User: What surface does this minibinder cover on its target, the phosphocarrier protein HPr from Thermosulfurimonas?

Target: MKIEEEIEIKGRLGLHARPAAKLAKALNGLKAQVLIGRGEKLVDARSILDVLTLAASAGTRLRIVAEGEEAEKALNEIKRVLEAYA

Starting binder: SRELEATLRELQQLERELAAAEAHEYREIFRKVKALMKRFVVVRDDRLANGTQAEKRMSRMLTKRFNPFLKVLLEKMEQAEKEAAAANQ

Modelled complex:
């Protein structure tokens, strides 16, 4: 199962270290590969360092690609984390 | 690679500092790891593009090693902020 979705980053500090770490934690143990990015750059959502390299500021349209048995759950976890930092 | 080995040593030192740290020290440790990450990304990207297989492998390992360190540090910082806020109420 493969799901693609775009989400706008709304928090004023963007996708900084705290939400990046929460994403990695929330995806831990889920049976899905998750890539996130902007433009043509997609990185492993479980890698805090790589997520930070996106420099996704407020207003950025973040592209999410989740693939695997738990792809839908992974997408929902990403949305929950990002909403907490809106 | 001398730069990748230095990154590993610096991260290992920060891991030791975090293990021994009190709450008032977390912000400084975070400042140090942010500076280290900025320097590492430059070196890593060069080695992933131009390095030996050993350098590429170490670059990937170091990228992954930041995860557990950052997870622990940021959880501790968040908890300390909650405790300080409760005390100030």
């Amino acid at each position: 199962m493969k799901i693609e979705e775009e989400i706008e980053i709304k928090g004023r500090l963007g996708l900084h270290a705290r939400p990046a770490a929460k994403l990695a934690k929330a995806l831990n143990g889920l049976k899905a590969q998750v890539l996130i990015g902007r433009g043509e750059k997609l990185v492993d959502a479980r890698s805090i360092l790589d997520v930070l390299t996106l420099a996704a500021s407020a207003g950025t349209r973040l592209r999410i690609v989740a693939e695997g048995e738990e792809a839908e759950k992974a997408l929902n976890e990403i949305k929950r984390v990002l909403e907490a930092y809106a | 690679s001398r730069e990748l080995e230095a990154t590993l040593r610096e991260l290992q030192q920060l891991e030791r500092e975090l293990a021994a740290a009190e709450a008032h020290e977390y912000r400084e440790i975070f400042r140090k790891v942010k500076a280290l990450m900025k320097r590492f990304v430059v070196v890593r990207d060069d080695r992933l593009a131009n390095g030996t297989q050993a350098e590429k492998r170490m670059s990937r390992m170091l990228t992954k090693r930041f995860n557990p360190f950052l997870k622990v540090l940021l959880e501790k910082m968040e908890q300390a902020e909650k405790e300080a806020a409760a005390a100030n109420q």

Model: It covers a mostly helical surface, where target Ala17, Ile48, Leu49 and Leu52 form a nonpolar patch edged by charged residues, including Arg18, Lys22 and Asp50. The 89-residue binder lays its second and third helices across it. All structures and binding outcomes here are computed predictions, not measurements.

User: Each step swaps binder residues in the running best, initially the starting design. Would K34Y/M37G outcompete it for the target?

Model: Yes, it is predicted to, and it becomes the running best. In the binder's second helix, Lys34 has no steady contact, whereas Tyr34 rests against target Leu52. Gly37 largely gives up the methionine's contacts with target Leu49 and Leu52, but binder Phe30 now reaches Leu52 and binder Leu70 reaches Leu49. Better coverage of these leucines may outweigh losses elsewhere, including binder Glu75's salt bridge to target Lys25. Neither swap can be credited alone.

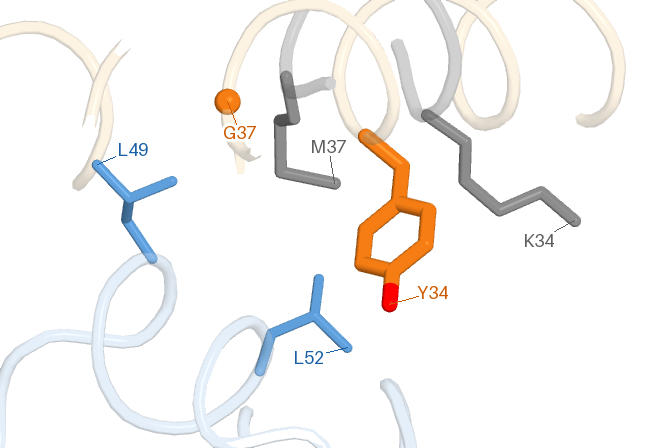
K34Y/M37G beside target Leu49 and Leu52, with old side chains gray, new ones orange and target residues blue. The close-ups each come from a single predicted structure, whose polar contacts are dashed; the discussion ignores those that don't recur across predictions.

User: Up, down or flat: how does R44N/L70F affect binding?

Model: Far down, in the prediction. In the running best, binder Arg44 forms a salt bridge with target Asp50, and Leu70, in the binder's third helix, sits against target Ile48 and Leu49. The variant cannot be placed reliably, so its contacts are unknown. Losing the charge pair or crowding the patch with a ring could each be responsible.

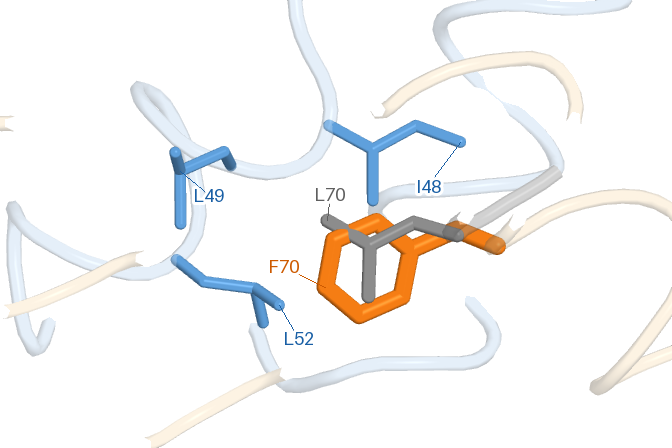
L70F with target Ile48, Leu49 and Leu52.

User: What does L70R/E78Q do to complex formation?

Model: Complex formation is predicted to be strongly disfavoured. No dependable bound arrangement emerges, leaving only the old contacts to reason from. Arginine would bring a charge to where binder Leu70 meets nonpolar target Ile48 and Leu49, and burying a charge is usually costly. Neutral glutamine also cannot keep binder Glu78's salt bridge to target Lys22.

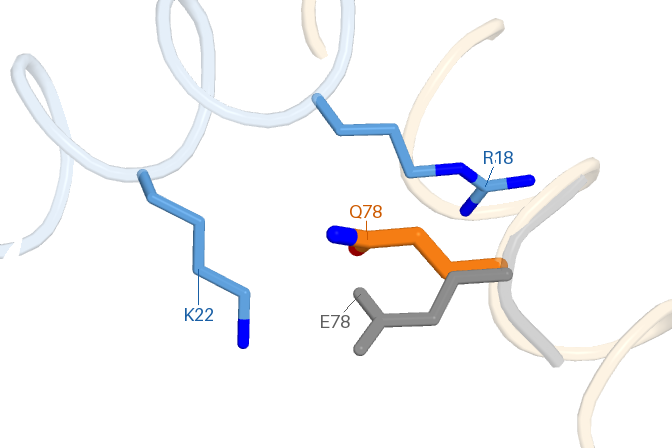
E78Q near target Arg18 and Lys22, with the variant laid onto the earlier design's pose.

User: How would N67M/E78M change the interaction?

Model: It is expected to weaken it greatly. In the third helix, binder Asn67 hydrogen bonds to the backbone of target Arg46 and Ile48, while binder Glu78 pairs with target Lys22. Met67 instead lies against target Ser47 and Ile48, and Met78 against target Arg18. Both methionines find something to touch, but that apparently cannot replace matched polar interactions.

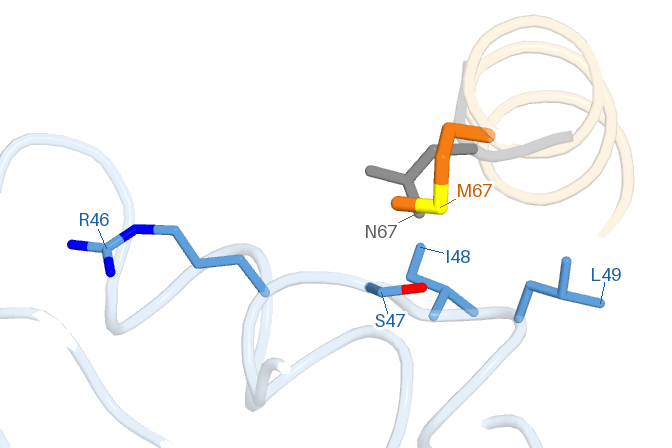
N67M with target Arg46, Ser47, Ile48 and Leu49.

User: Would K38E/V41L outcompete the running best?

Model: No, it is predicted to lose. Binder position 38, in the second helix, only grazes target Thr53 with either charge. Leu41 keeps the valine's contacts with target Leu49 and Thr53, but binder Phe40 loses target Leu49 and binder Leu74 loses target Ala21. Although binder Asn67 gains contact with target Ile48, the longer leucine may disturb its neighbours' fit. The charge reversal could also contribute.

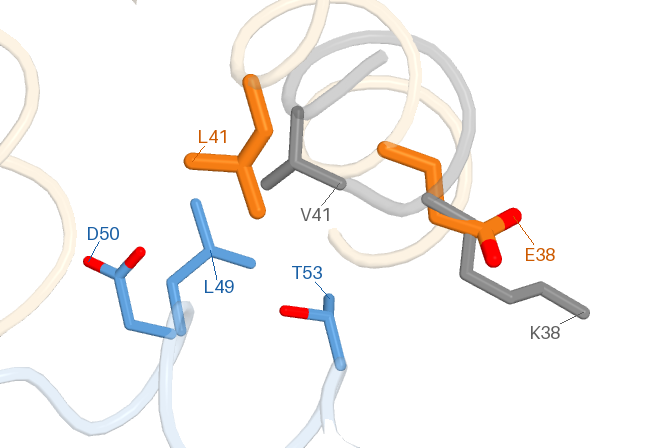
K38E/V41L near target Leu49, Asp50 and Thr53.

User: Is binding up, down or flat with F66L/L70A?

Model: Sharply down, as modelled. In the binder's third helix, Leu66 still meets target Leu49, as the phenylalanine does, but Ala70 loses the leucine's hold on target Ile48 and Leu49. Binder Phe40 and Val41 also come away from Leu49. A gap over the nonpolar patch is a likely cause, and new hydrogen bonds from binder Asn67 do not appear to compensate.

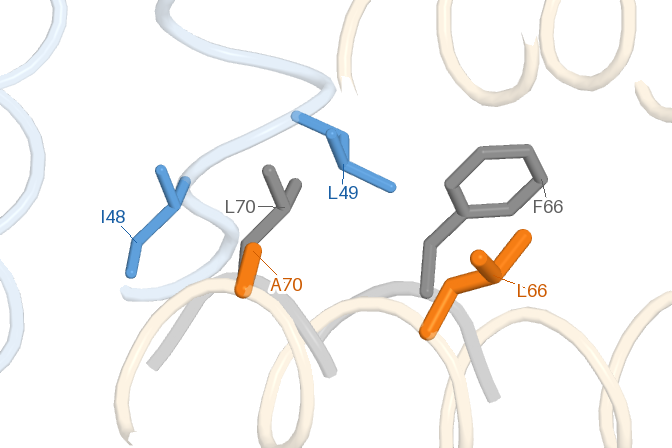
F66L/L70A beside target Ile48 and Leu49.

User: Predict the effect of P68A on complex formation.

Model: Complex formation is predicted to be favoured, so this swap joins K34Y/M37G in the running best. Neither proline nor alanine at binder position 68 makes steady target contact. Its neighbour Asn67, however, gains hydrogen bonds to target Ser47 and the Leu49 backbone, while giving up the one to the Arg46 backbone. Proline lacks the amide hydrogen that a regular helix uses, so alanine may let the third helix settle and present Asn67 better.

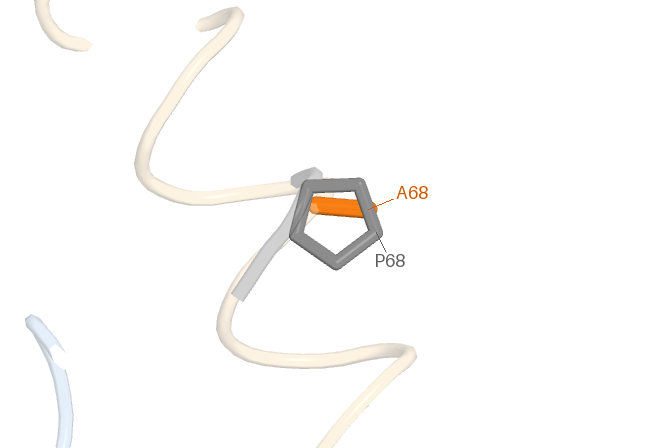
P68A, with no target residue close enough to be drawn.

User: How would N67F/L74K alter the interaction?

Model: It would weaken it severely, according to the prediction. The variant's position on the target is uncertain, so any explanation is an inference. Phenylalanine cannot supply the side-chain hydrogen bonds of binder Asn67. Further along the third helix, lysine puts a charge where binder Leu74 covers target Ala17 and Ala21, near the target's positive Arg18 and Lys22.

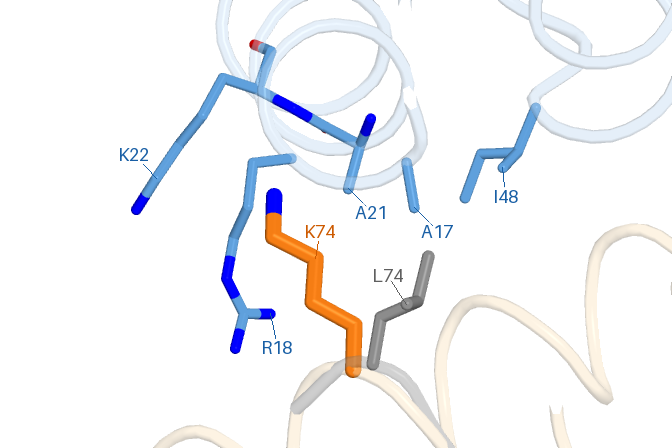
L74K near target Ala17, Arg18, Ala21 and Lys22, with the variant laid onto the earlier design's pose.

User: Would F30Y/F66Y beat the running best to the target?

Model: No, it is expected to lose. Each swap adds a hydroxyl to a binder ring. Tyr30, in the second helix, keeps target Ala17 but loses Leu52, while Tyr66 stays on target Leu49. Binder Leu70 also loses target Leu49, and binder Leu74 loses target Ala21. One or both polar tips may sit awkwardly on this nonpolar surface.

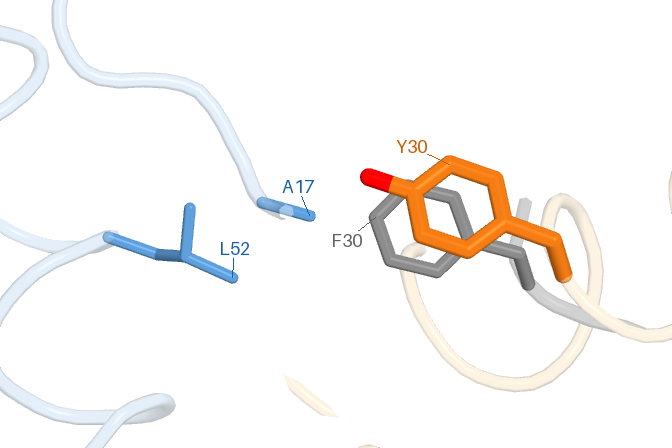
F30Y with target Ala17 and Leu52.

User: Up, down or flat for G37P/K38Y?

Model: Predicted binding goes far down. Both binder positions go from skimming the target to real contact: Pro37 meets target Leu49, and Tyr38 lies against target Leu52 and Thr53, hydrogen bonding to the Leu52 backbone. Yet binder Phe30 and Tyr34 both lose that leucine. Proline may distort the second helix, or the new tyrosine may displace the rings already there.

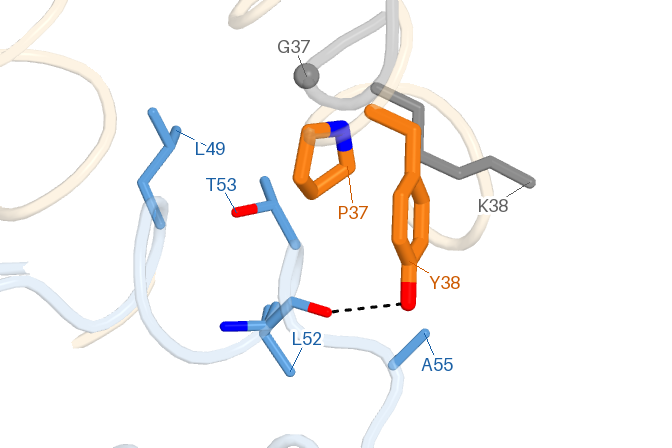
G37P/K38Y near target Leu49, Leu52, Thr53 and Ala55.

User: What is the outlook for complex formation with M77W?

Model: It is predicted to be about unaffected, so the running best keeps Met77. That third-helix methionine only brushes target Arg18, whereas tryptophan rests against it. An aromatic ring can pair well with arginine, but this added contact brings no evident benefit, and the contacts do not show why.

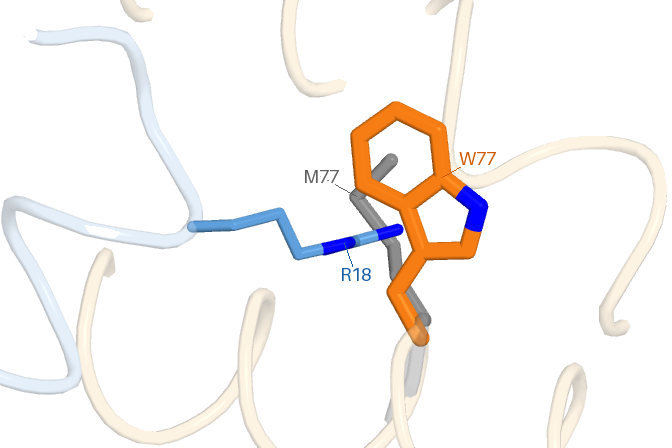
M77W beside target Arg18.

User: How would F66V change the interaction?

Model: It likely wouldn't, going by the prediction, and Phe66 stays. Binder Val66 touches target Leu49 just as the ring does, so a smaller nonpolar side chain seems sufficient. This also points to L70A as the likelier problem in F66L/L70A, though valine is not the same test as leucine.

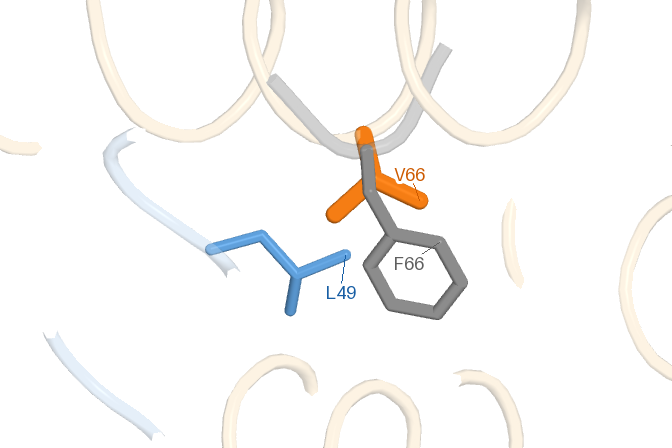
F66V beside target Leu49.

User: Would F40L/V41R outcompete the running best?

Model: No, it is predicted to lose by a wide margin. Binder Leu40 retains the phenylalanine's contact with target Leu49. Arg41 stays on target Thr53 and hydrogen bonds to it, but drops the valine's contact with Leu49. Binder Phe30, Leu70 and Leu74 also lose target Leu52, Leu49 and Ala21, respectively. A long, charged side chain at position 41 may unsettle both helices, although the two swaps are not separated.

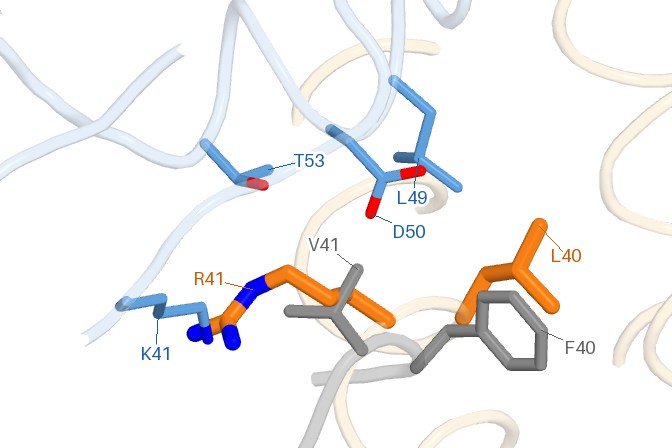
F40L/V41R with target Lys41, Leu49, Asp50 and Thr53.

User: Does V41F/E81Y send binding up, down or leave it flat?

Model: Down, as computed. Binder Phe41 keeps target Thr53 and reaches target Lys41, Val43 and Asp50, but leaves Leu49. In the third helix, Tyr81 finds no steady partner to replace binder Glu81's salt bridge with target Arg18, and binder Leu74 loses target Ala21. These losses seem to outweigh the gains, which include a salt bridge from binder Asp45 to target Lys41.

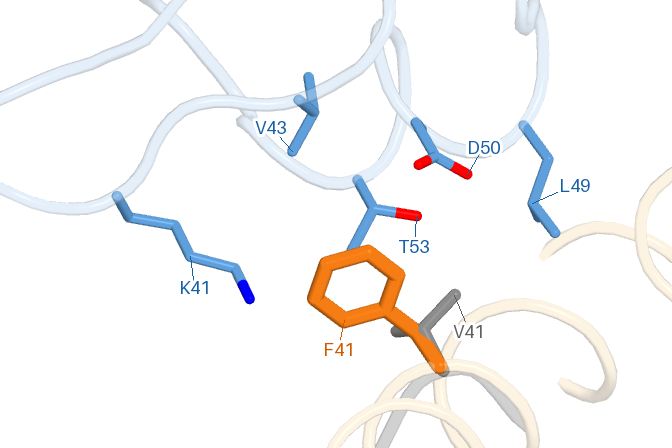
V41F among target Lys41, Val43, Leu49, Asp50 and Thr53.

User: Predict how F30L/L74R affects complex formation.

Model: It is predicted to be disfavoured. Binder Leu30 keeps target Ala17 but falls short of Leu52, which the phenylalanine reaches. Binder Arg74 preserves the leucine's contacts with target Ala17 and Ala21, but also comes up against target Arg18, bringing like charges together. Repulsion and lost coverage could both matter, even though binder Tyr34 picks up target Thr53.

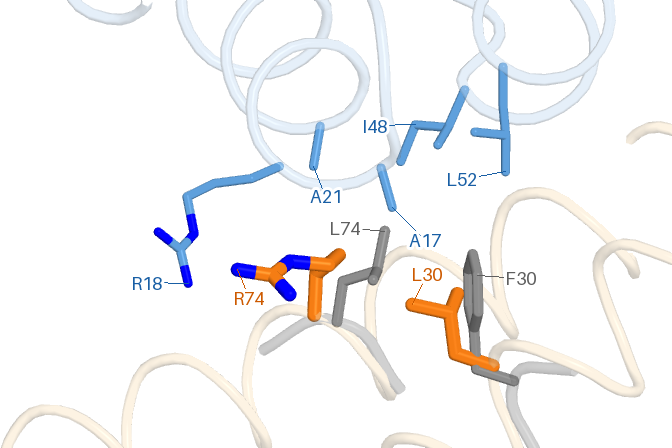
F30L/L74R near target Ala17, Arg18, Ala21 and Leu52.

User: What would A35R do to the interaction?

Model: Little change is expected, and the swap is not carried forward. Neither alanine nor arginine at this position in the binder's second helix has a lasting target contact, which probably explains why the extra size and charge are tolerated.

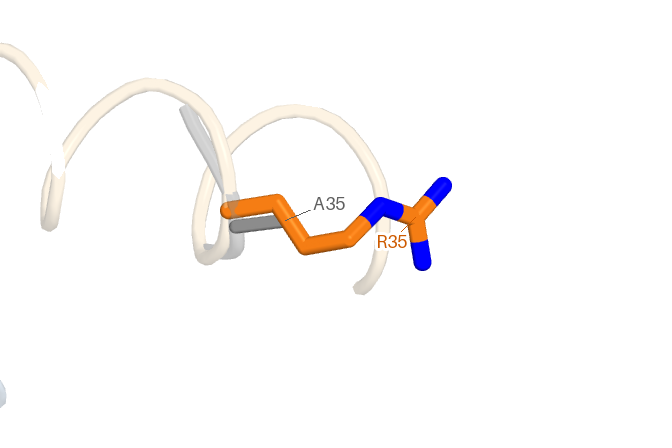
A35R, with no target residue near enough to be drawn.

User: Would F40Y outcompete the running best?

Model: Plausibly not; they look evenly matched in the prediction, so Phe40 stays. Either ring at binder position 40 lies against target Leu49. The hydroxyl seems to be accommodated here without adding a useful interaction.

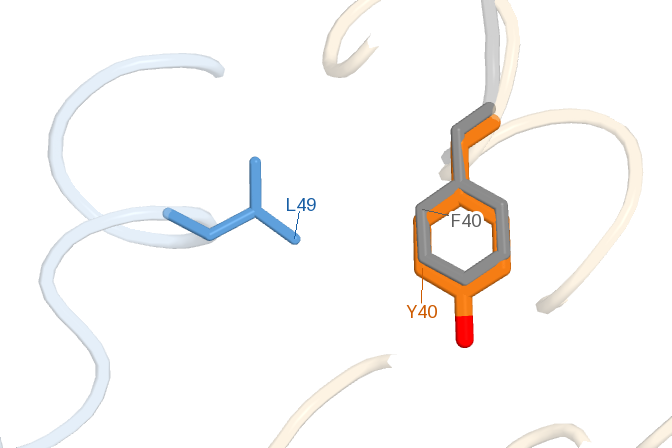
F40Y beside target Leu49.

User: Which design comes out best overall?

Model: The one carrying K34Y/M37G/P68A. It is predicted to bind far better than the starting design, and its interface is modelled with confidence.

Final binder: SRELEATLRELQQLERELAAAEAHEYREIFRKVYALGKRFVVVRDDRLANGTQAEKRMSRMLTKRFNAFLKVLLEKMEQAEKEAAAANQ

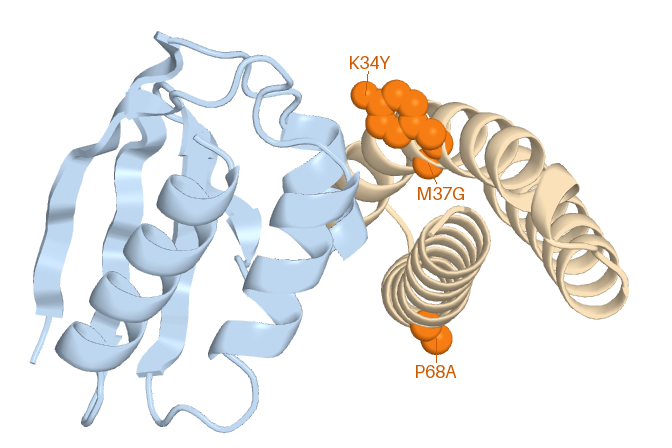
The whole final complex, with the target pale blue, the binder pale orange and the K34Y/M37G/P68A changes as orange spheres.

User: What does this target want from a binder?

Model: The predictions favour close nonpolar coverage of its central patch. Binder Phe40, Val41, Phe66 and Leu70 surround target Leu49, with Leu70 also covering target Ile48. Binder Phe30 and Tyr34 cover target Leu52, the tyrosine being favoured together with glycine at position 37. Binder Leu74 lies over target Ala17 and Ala21. Compact valine at 41, leucines at 70 and 74, and phenylalanine at 30 look preferable, though their alternatives appear only in paired swaps. There is more freedom at 66, which accepts valine, and at 40, which accepts tyrosine.

They also favour specific polar partners. Binder Asn67 hydrogen bonds to target Ser47 and the adjoining backbone, apparently helped by alanine in place of proline at 68. Around the rim, binder Arg44, Glu78 and Glu81 pair with target Asp50, Lys22 and Arg18, respectively.

The predictions argue against placing charges over the nonpolar patch, crowding target Arg18 with another positive residue, putting proline within the contacting stretches of helix, or trading matched polar interactions for bulk. New contacts tend not to help when they come at the cost of covering target Leu49 and Leu52.